Mutating a nanobody against a cupin family protein

The target is a quercetin dioxygenase-like cupin family protein from Actinoplanes.

Target sequence: MTALRHMATLSEESADGEFGTRCQRVFPLNLIDDETLGAMGCWLEPGRQTEPDQHDQREMVFVTGGRGTLVSGAESTPLRAGDVVFIEKNHEHVVHCTDEPLTWFSVYWPLKETR

Starting nanobody, numbered sequentially along the chain: QVQLVESGGGLVQAGDSLRLSCAASGRTSSDSFTGWFRQALGKEREFVAVISYSGAYTYYTDSVKGRFTISRDNAKNTVYLQMNSLKPEDTAVYYCARVDLTGLVKLDDPGYYDYWGQGTQVTVSS

The two are predicted to dock like this:
Amino acid sequence: MTALRHMATLSEESADGEFGTRCQRVFPLNLIDDETLGAMGCWLEPGRQTEPDQHDQREMVFVTGGRGTLVSGAESTPLRAGDVVFIEKNHEHVVHCTDEPLTWFSVYWPLKETR
Amino acid sequence: QVQLVESGGGLVQAGDSLRLSCAASGRTSSDSFTGWFRQALGKEREFVAVISYSGAYTYYTDSVKGRFTISRDNAKNTVYLQMNSLKPEDTAVYYCARVDLTGLVKLDDPGYYDYWGQGTQVTVSS
């Protein structure tokens, strides 16, 4: 086993559209032995929002740049660079921004095994 | 400094439509939410719908989903509530309210809202 692994250099040019944003997956499962983590970097243009997302994973959102808002049902919190926000599993949520692009890095767990 | 004025209420029959307007004046904030609450005689004020400043996020109480639509026109600094297929149980004073986010907010809780209009009466007869 190699002690160090370079997983990715985040780049918007490498991102694909997903959940109404452009996202770059960082963790393919096959790079982590028995861990079931997912991770991705995401870029959201001003005036846009993600598609509603709900999953059987908990998620932490690390805001890397800009300013936006995270909403889930009737709960809402601002997102600013440097914020870390937790999303409980099975709660539909949306990220949106108005004036500035918003960028973040998400880690989510556990990943389900492919059936 | 921030003032909200509702209009568009009235007396209608079940099945009719009405559109409420909430005209805002004063400072704007792109981190704000504007919503509608209603209060029937003898009842507590209850959440109806909310819209983000951009208009991209909306959220509705279950009893109005599919019948009510919240929207906004930022050029006019106005939020609308289009109420279709009105029922007698929609009878209430409707209030416009705004919250500027500084932390986590429960958008359906009137206690979080900073600014309130004076209300407009909607009466739906059978």
């Amino acid at each position: 086993m190699t002690a160090l692994r370079h997983m990715a250099t985040l780049s918007e040019e490498s991102a694909d559209g997903e959940f109404g944003t452009r996202c770059q997956r960082v963790f393919p499962l096959n790079l982590i032995d028995d861990e079931t983590l997912g991770a991705m970097g995401c870029w959201l243009e001003p005036g846009r929002q993600t598609e509603p997302d709900q999953h059987d994973q908990r998620e932490m959102v690390f805001v890397t740049g800009g300013r936006g808002t995270l909403v889930s049902g009737a709960e809402s919190t601002p997102l600013r660079a440097g914020d870390v926000v937790f999303i409980e599993k099975n709660h539909e949520h949306v990220v949106h921004c108005t004036d500035e692009p918003l960028t973040w890095f998400s880690v989510y767990w556990p990943l389900k095994e492919t059936r | 400094q921030v003032q909200l004025v509702e209009s568009g209420g009235g007396l209608v029959q079940a099945g009719d439509s009405l559109r409420l307007s909430c005209a805002a004046s004063g400072r704007t904030s792109s981190d704000s939410f504007t919503g509608w609450f209603r209060q029937a005689l003898g009842k507590e004020r209850e959440f109806v719908a909310v819209i983000s400043y951009s208009g991209a996020y909306t959220y509705y109480t279950d009893s109005v989903k599919g019948r009510f639509t919240i929207s906004r026109d930022n050029a006019k600094n106005t939020v609308y509530l289009q109420m279709n297929s009105l029922k007698p149980e929609d009878t209430a004073v409707y209030y416009c309210a705004r919250v500027d986010l500084t932390g986590l907010v429960k958008l359906d809780d009137p206690g979080y809202y900073d600014y309130w209009g004076q209300g407009t009466q909607v009466t739906v007869s059978s």

All structures and binding changes here are computed predictions, not measurements.

The L101→Y, L107→N variant shows greatly reduced predicted binding to the target. In the parent, the best design so far, both leucines lie in CDR3: L101 rests on target P78, while L107 lies against target A74 and S76 and forms a backbone hydrogen bond with A74. The variant cannot be placed reliably, so its contacts are unknown. Extra bulk at 101 or an amide replacing the leucine at 107 could each spoil the fit.

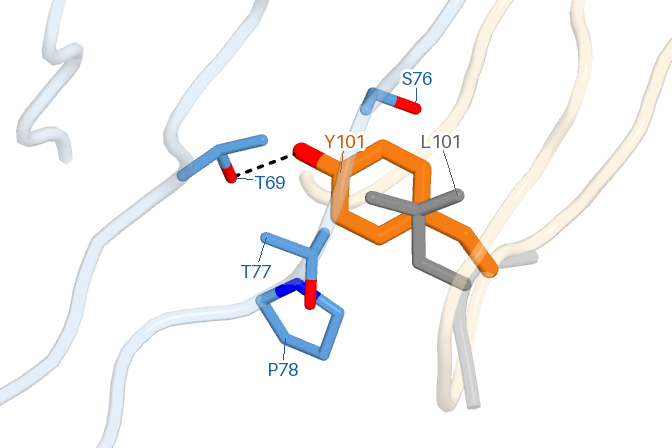
L101→Y beside target T69, T77 and P78, with the old side chain gray, the new one orange and target residues blue. The close-ups each come from a single predicted structure, whose polar contacts are dashed; some don't hold up in repeat predictions, and the text doesn't count them.

Binding-wise, the D31→S, Y57→F variant is predicted to be impaired. The parent's D31, in CDR1, forms a salt bridge with target R67, and its Y57, in CDR2, covers target V71 and V94 and hydrogen-bonds to the backbone of G73. Serine lacks the charge and phenylalanine the hydroxyl. Either loss may matter, but there is no dependable structure to tell.

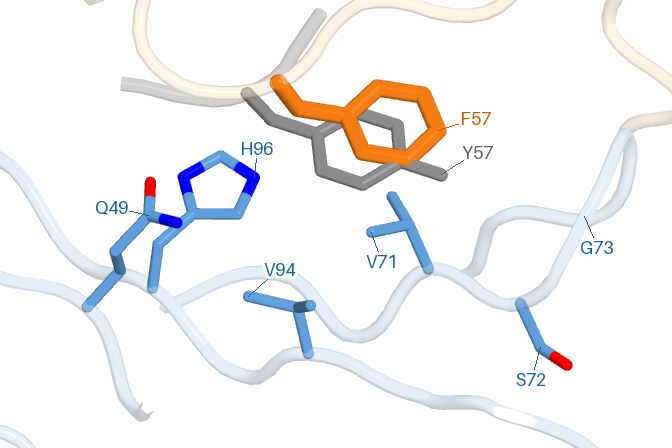
Y57→F near target V71, G73 and V94.

In the S52→N, L104→Y variant, modelled recognition of the target is better. In CDR3, L104 only grazes target S76 and T77, whereas the tyrosine lies against target E75 and hydrogen-bonds to it, a plausible match for a ring tipped with a hydroxyl. CDR2 position 52 just brushes target H96 before and after. Elsewhere, binder L101 reaches target T69 and binder T102 bonds to target R80, while binder A56 and Y57 lose contact with target Q49 and V94, respectively. The two mutations share the result, and both pass into the new parent.

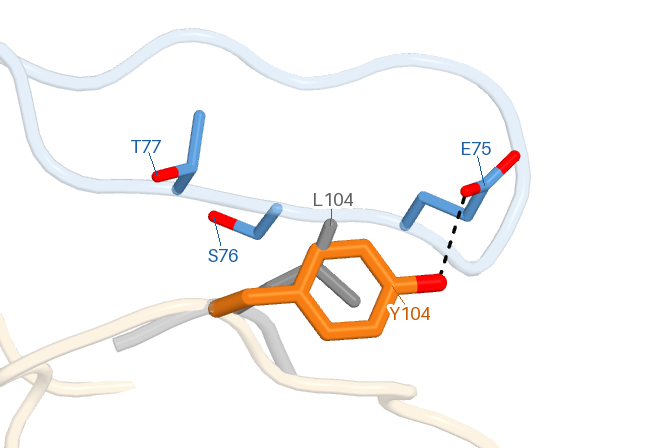
L104→Y beside target E75, S76 and T77.

The binder is changed by D31→R and F33→L. What follows for predicted binding is severe impairment. Arginine puts a positive charge where the parent's aspartate pairs with target R67, and leucine removes the CDR1 ring that spans target T69, V71 and S76. Repulsion and poorer packing are both reasonable inferences, though the variant's position is uncertain.

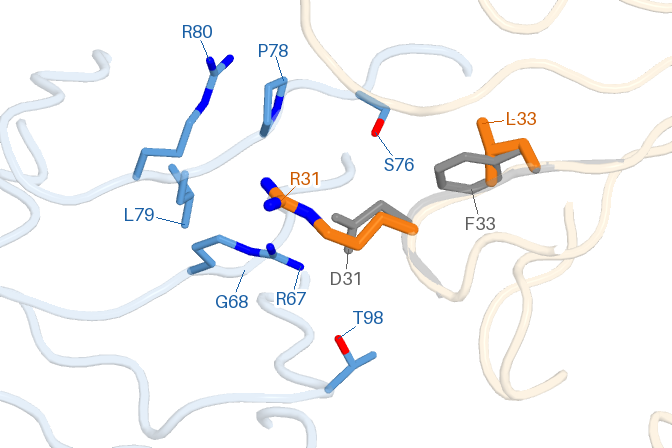
D31→R and F33→L laid onto the parent's pose, near target R67, S76, P78 and R80.

The expected effect of V105→I with D108→Y on affinity is strongly detrimental. In the parent's CDR3, V105 pairs backbone to backbone with target S76, and D108 sits against target A74. Both replacements are larger and might crowd a stretch where the main chains approach closely, but no trustworthy complex emerges to confirm this.

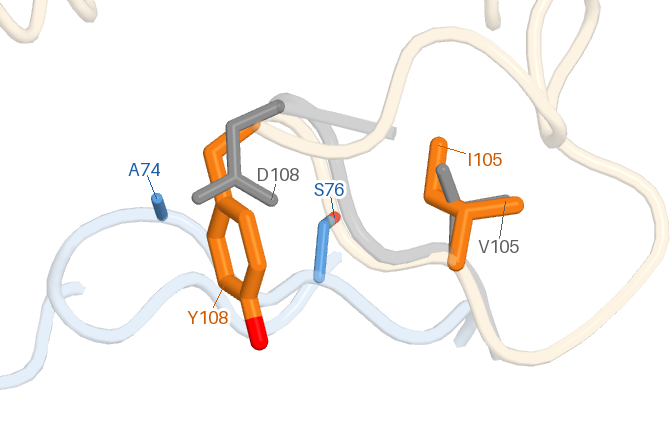
V105→I and D108→Y near target A74 and S76.

With Y57→L and G103→Y, the binder's predicted hold on the target loosens. Leucine keeps the parent's packing against target V71 and H96 but has no hydroxyl for the hydrogen bond to target G73. The new CDR3 tyrosine, like the glycine, only skims target S76 and P78, and binder F33 loses contact with target V71. The added ring appears to offer nothing in return for these losses.

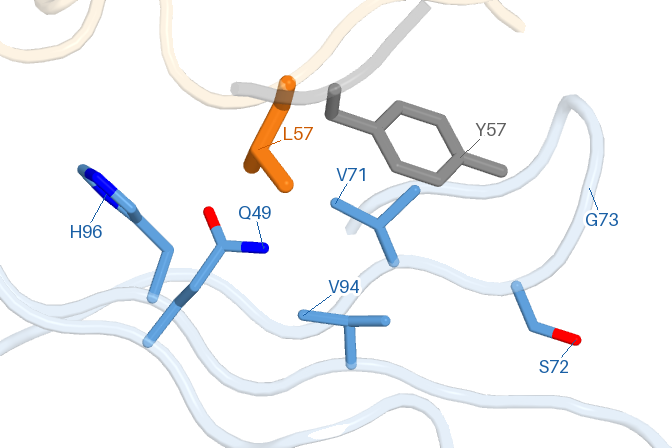
Y57→L near target V71, G73 and H96.

The A56→S, L107→Y variant shows much weaker computed binding. The parent's A56, in CDR2, makes only glancing contact with target Q49 and H96, while its L107 fits against target A74 and S76. A tyrosine may be too large to sit so near the backbone hydrogen bond to A74. Without a reliable structure, however, the serine cannot be excluded as a cause.

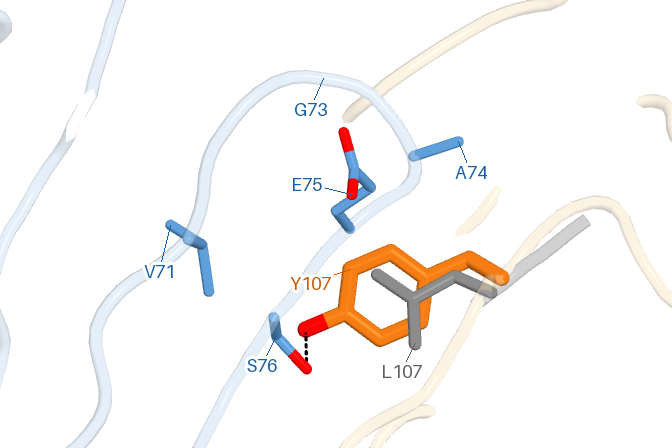
L107→Y near target V71, A74 and S76.

In predicted binding, the F33→I, Y59→Q variant is badly impaired. Both mutations remove aromatic rings from the binder: F33 lies across target T69, V71 and S76, and Y59, in CDR2, rests on the target loop at G73 and A74. The new contacts cannot be assigned, but a branched aliphatic group and a flexible amide may cover these small residues less well.

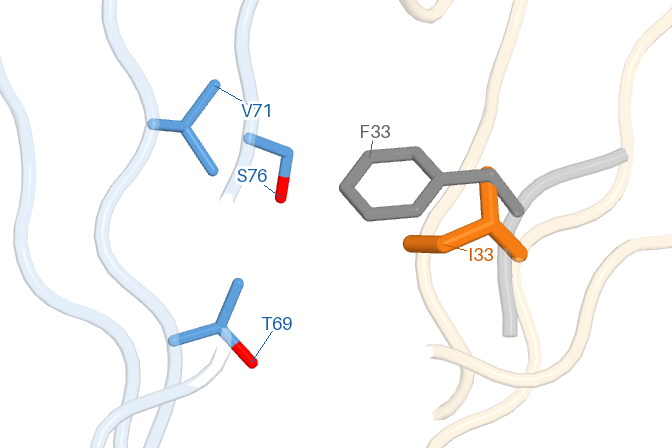
F33→I beside target T69, V71 and S76.

In the D31→W, K106→L variant, predicted recognition of the target is essentially intact. Tryptophan gives up the salt bridge and instead spreads over target R67, P78 and R80, so packing may compensate for the lost charge pair. CDR3 position 106 is marginal with either residue, since the lysine's starting salt bridge to target E75 is already absent in this parent. Binder V105 adds a hydrogen bond to target S76, and binder L101 leaves target T69. The parent is kept.

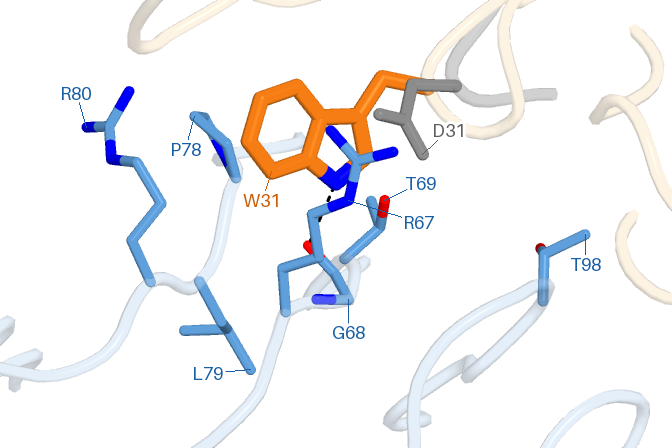
D31→W beside target R67, P78 and R80.

The binder next receives G103→P and L107→V, and a large impairment of modelled binding follows. The parent's G103 lightly touches target S76, T77 and P78, and proline would restrict the shapes this part of CDR3 can adopt. Valine shortens the side chain that meets target A74 and S76. No convincing placement is found, so the cause remains open.

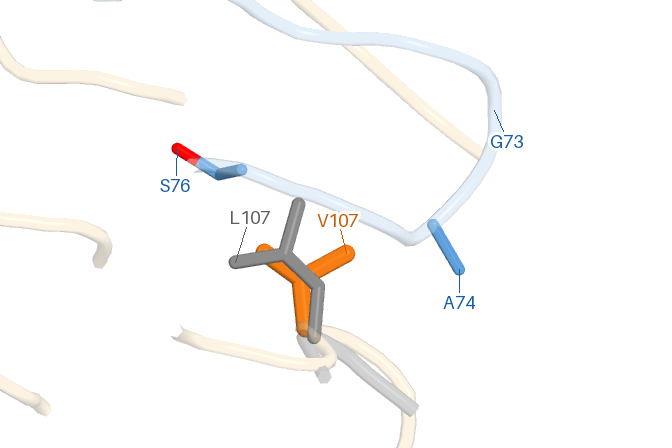
L107→V near target G73, A74 and S76.

The predicted effect of S29→F with K106→R on affinity is beneficial. Where the lysine scarcely reaches target A74, arginine forms a salt bridge with target E75, perhaps helped by its longer reach and broad charged group. CDR1 position 29 has no persistent target contact as serine or phenylalanine, although an indirect contribution is possible. Both mutations are carried forward.

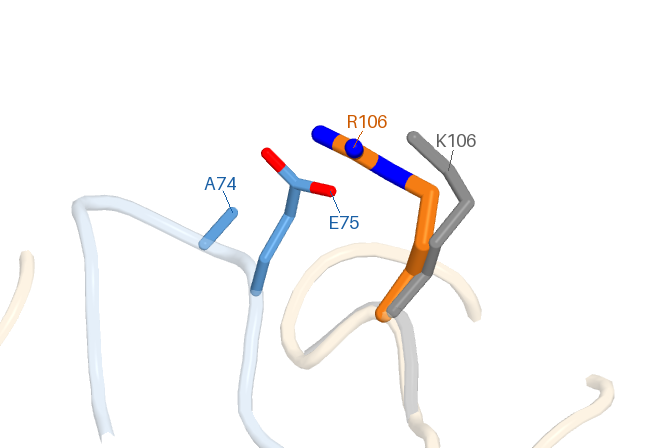
K106→R beside target A74 and E75.

With S30→P and L107→T, the binder's computed hold on the target is about unchanged. In CDR1, proline keeps the contact with target T98 and replaces a hydrogen bond to target D99 with packing. Threonine loses leucine's packing but preserves the backbone pairing with target A74 and adds a hydrogen bond to that residue's backbone. Binder V105 gains a bond to target S76, while binder R106 loses its salt bridge. These exchanges seem to balance, and the parent stays.

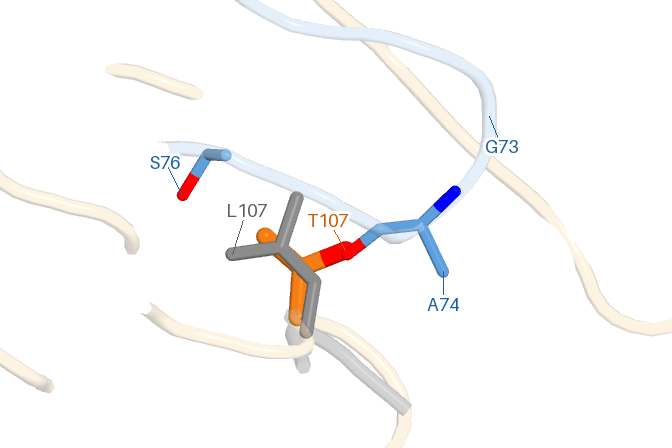
L107→T near target G73, A74 and S76.

The S54→I, D114→Q variant shows improved predicted binding. In CDR2, the serine has no lasting contact, whereas isoleucine settles against target G47, R48 and T98, suggesting that this patch has room for a larger nonpolar group. CDR3 position 114 makes no consistent contact in either form. Binder S30 and D31 gain hydrogen bonds to target T98, and binder F33 reaches target H96, although the salt bridge from binder R106 to target E75 disappears. The pair enters the new parent.

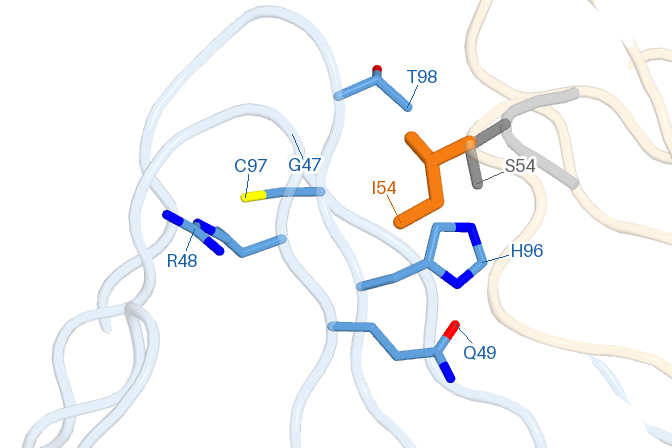
S54→I beside target G47, R48 and T98.

Binding-wise, the Y104→H, D108→G variant is expected to be heavily impaired. Histidine still hydrogen-bonds to target E75, but its packing shifts from E75 to target T77. Glycine leaves only a faint contact with target A74 and may make CDR3 more flexible. Binder I54 also loses target R48. These modest contact changes do not fully explain so large a decline.

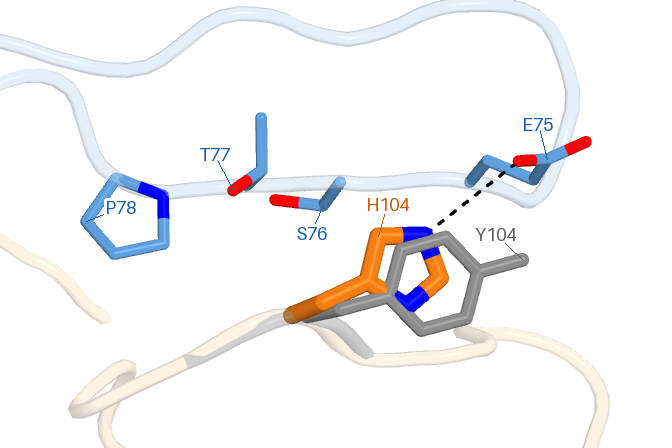
Y104→H beside target E75 and T77.

In the Y57→W, Y59→M variant, modelled recognition of the target is much the same. Tryptophan still covers target V71 and V94 but loses the hydrogen bonds to target Q49 and G73, while methionine keeps target A74 and releases G73. Binder I54 trades target G47 for H96, binder V105 gains packing against target S76, and binder A56 loses its bond to target Q49. Large nonpolar side chains appear adequate here, but neither mutation is adopted.

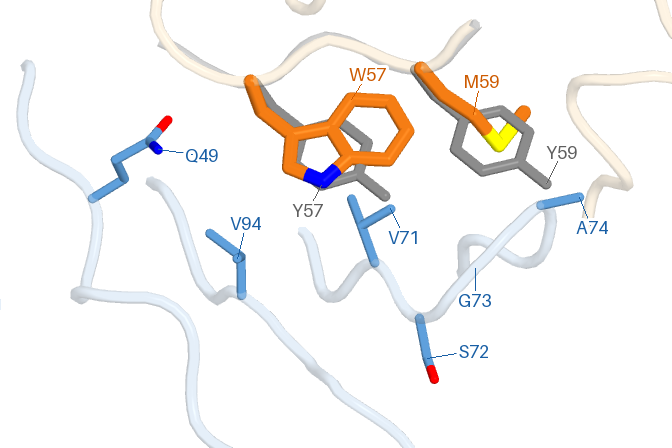
Y57→W and Y59→M near target V71, G73, A74 and V94.

The binder is changed by S30→A and T102→N, with little net effect on predicted binding. Alanine loses serine's hydrogen bond to target D99 but still rests on target T98, with a backbone hydrogen bond there. CDR3 position 102 stays at the fringe, near target P78. Binder D31 loses its bond to target T98, and binder F33 and L101 lose target H96 and T69, respectively, which suggests that these contacts are dispensable. The parent is retained.

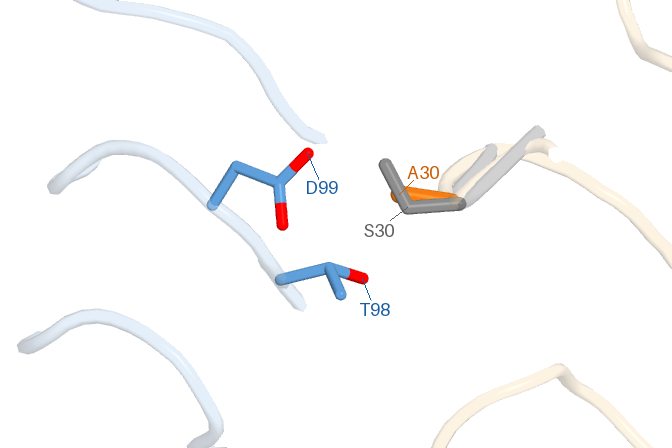
S30→A beside target T98 and D99.

The best design overall carries S29→F, S52→N, S54→I, L104→Y, K106→R and D114→Q. Its predicted binding is far better than that of the starting nanobody, and its interface is modelled with moderate confidence.

Final sequence: QVQLVESGGGLVQAGDSLRLSCAASGRTFSDSFTGWFRQALGKEREFVAVINYIGAYTYYTDSVKGRFTISRDNAKNTVYLQMNSLKPEDTAVYYCARVDLTGYVRLDDPGYYQYWGQGTQVTVSS

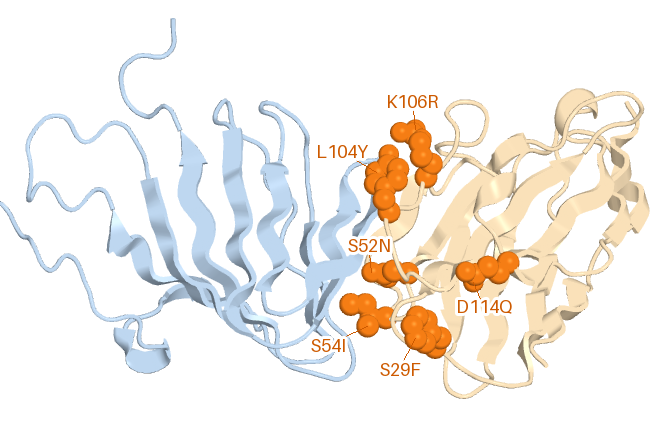
The whole final complex, with the target pale blue, the binder pale orange and side chains that differ from the start as orange spheres.

The predictions favor a binder whose CDR3 runs along target residues A74 to P78, with binder V105 and L107 pairing their backbones with target S76 and A74. Around this pairing, they favor leucine at 101 against target T69, T77 and P78, tyrosine at 104 to cover and hydrogen-bond target E75, and aspartate at 108 beside target A74. Position 107 accepts leucine or, in the pair tested, threonine. Arginine at 106 belongs to a favorable pair, but its salt bridge does not persist.

In CDR1 and CDR2, the predictions favor phenylalanine at 33 and a large aromatic residue at 57 around target V71, tyrosine or methionine at 59 on target A74, and isoleucine at 54 against target G47, R48 and T98. Binder N52 hydrogen-bonds to target Q49 and H96 in the final model. Position 31 can meet target R67 with either a negative charge or a broad ring, and position 30 tolerates several compact residues.

The changes to avoid appear to be a positive charge at 31, aliphatic replacements at 33 or 57, proline at 103, added bulk at 101, 105, 107 or 108, and trimming 104 and 108 together. Because every variant carries two mutations, each preference for a single position remains an inference.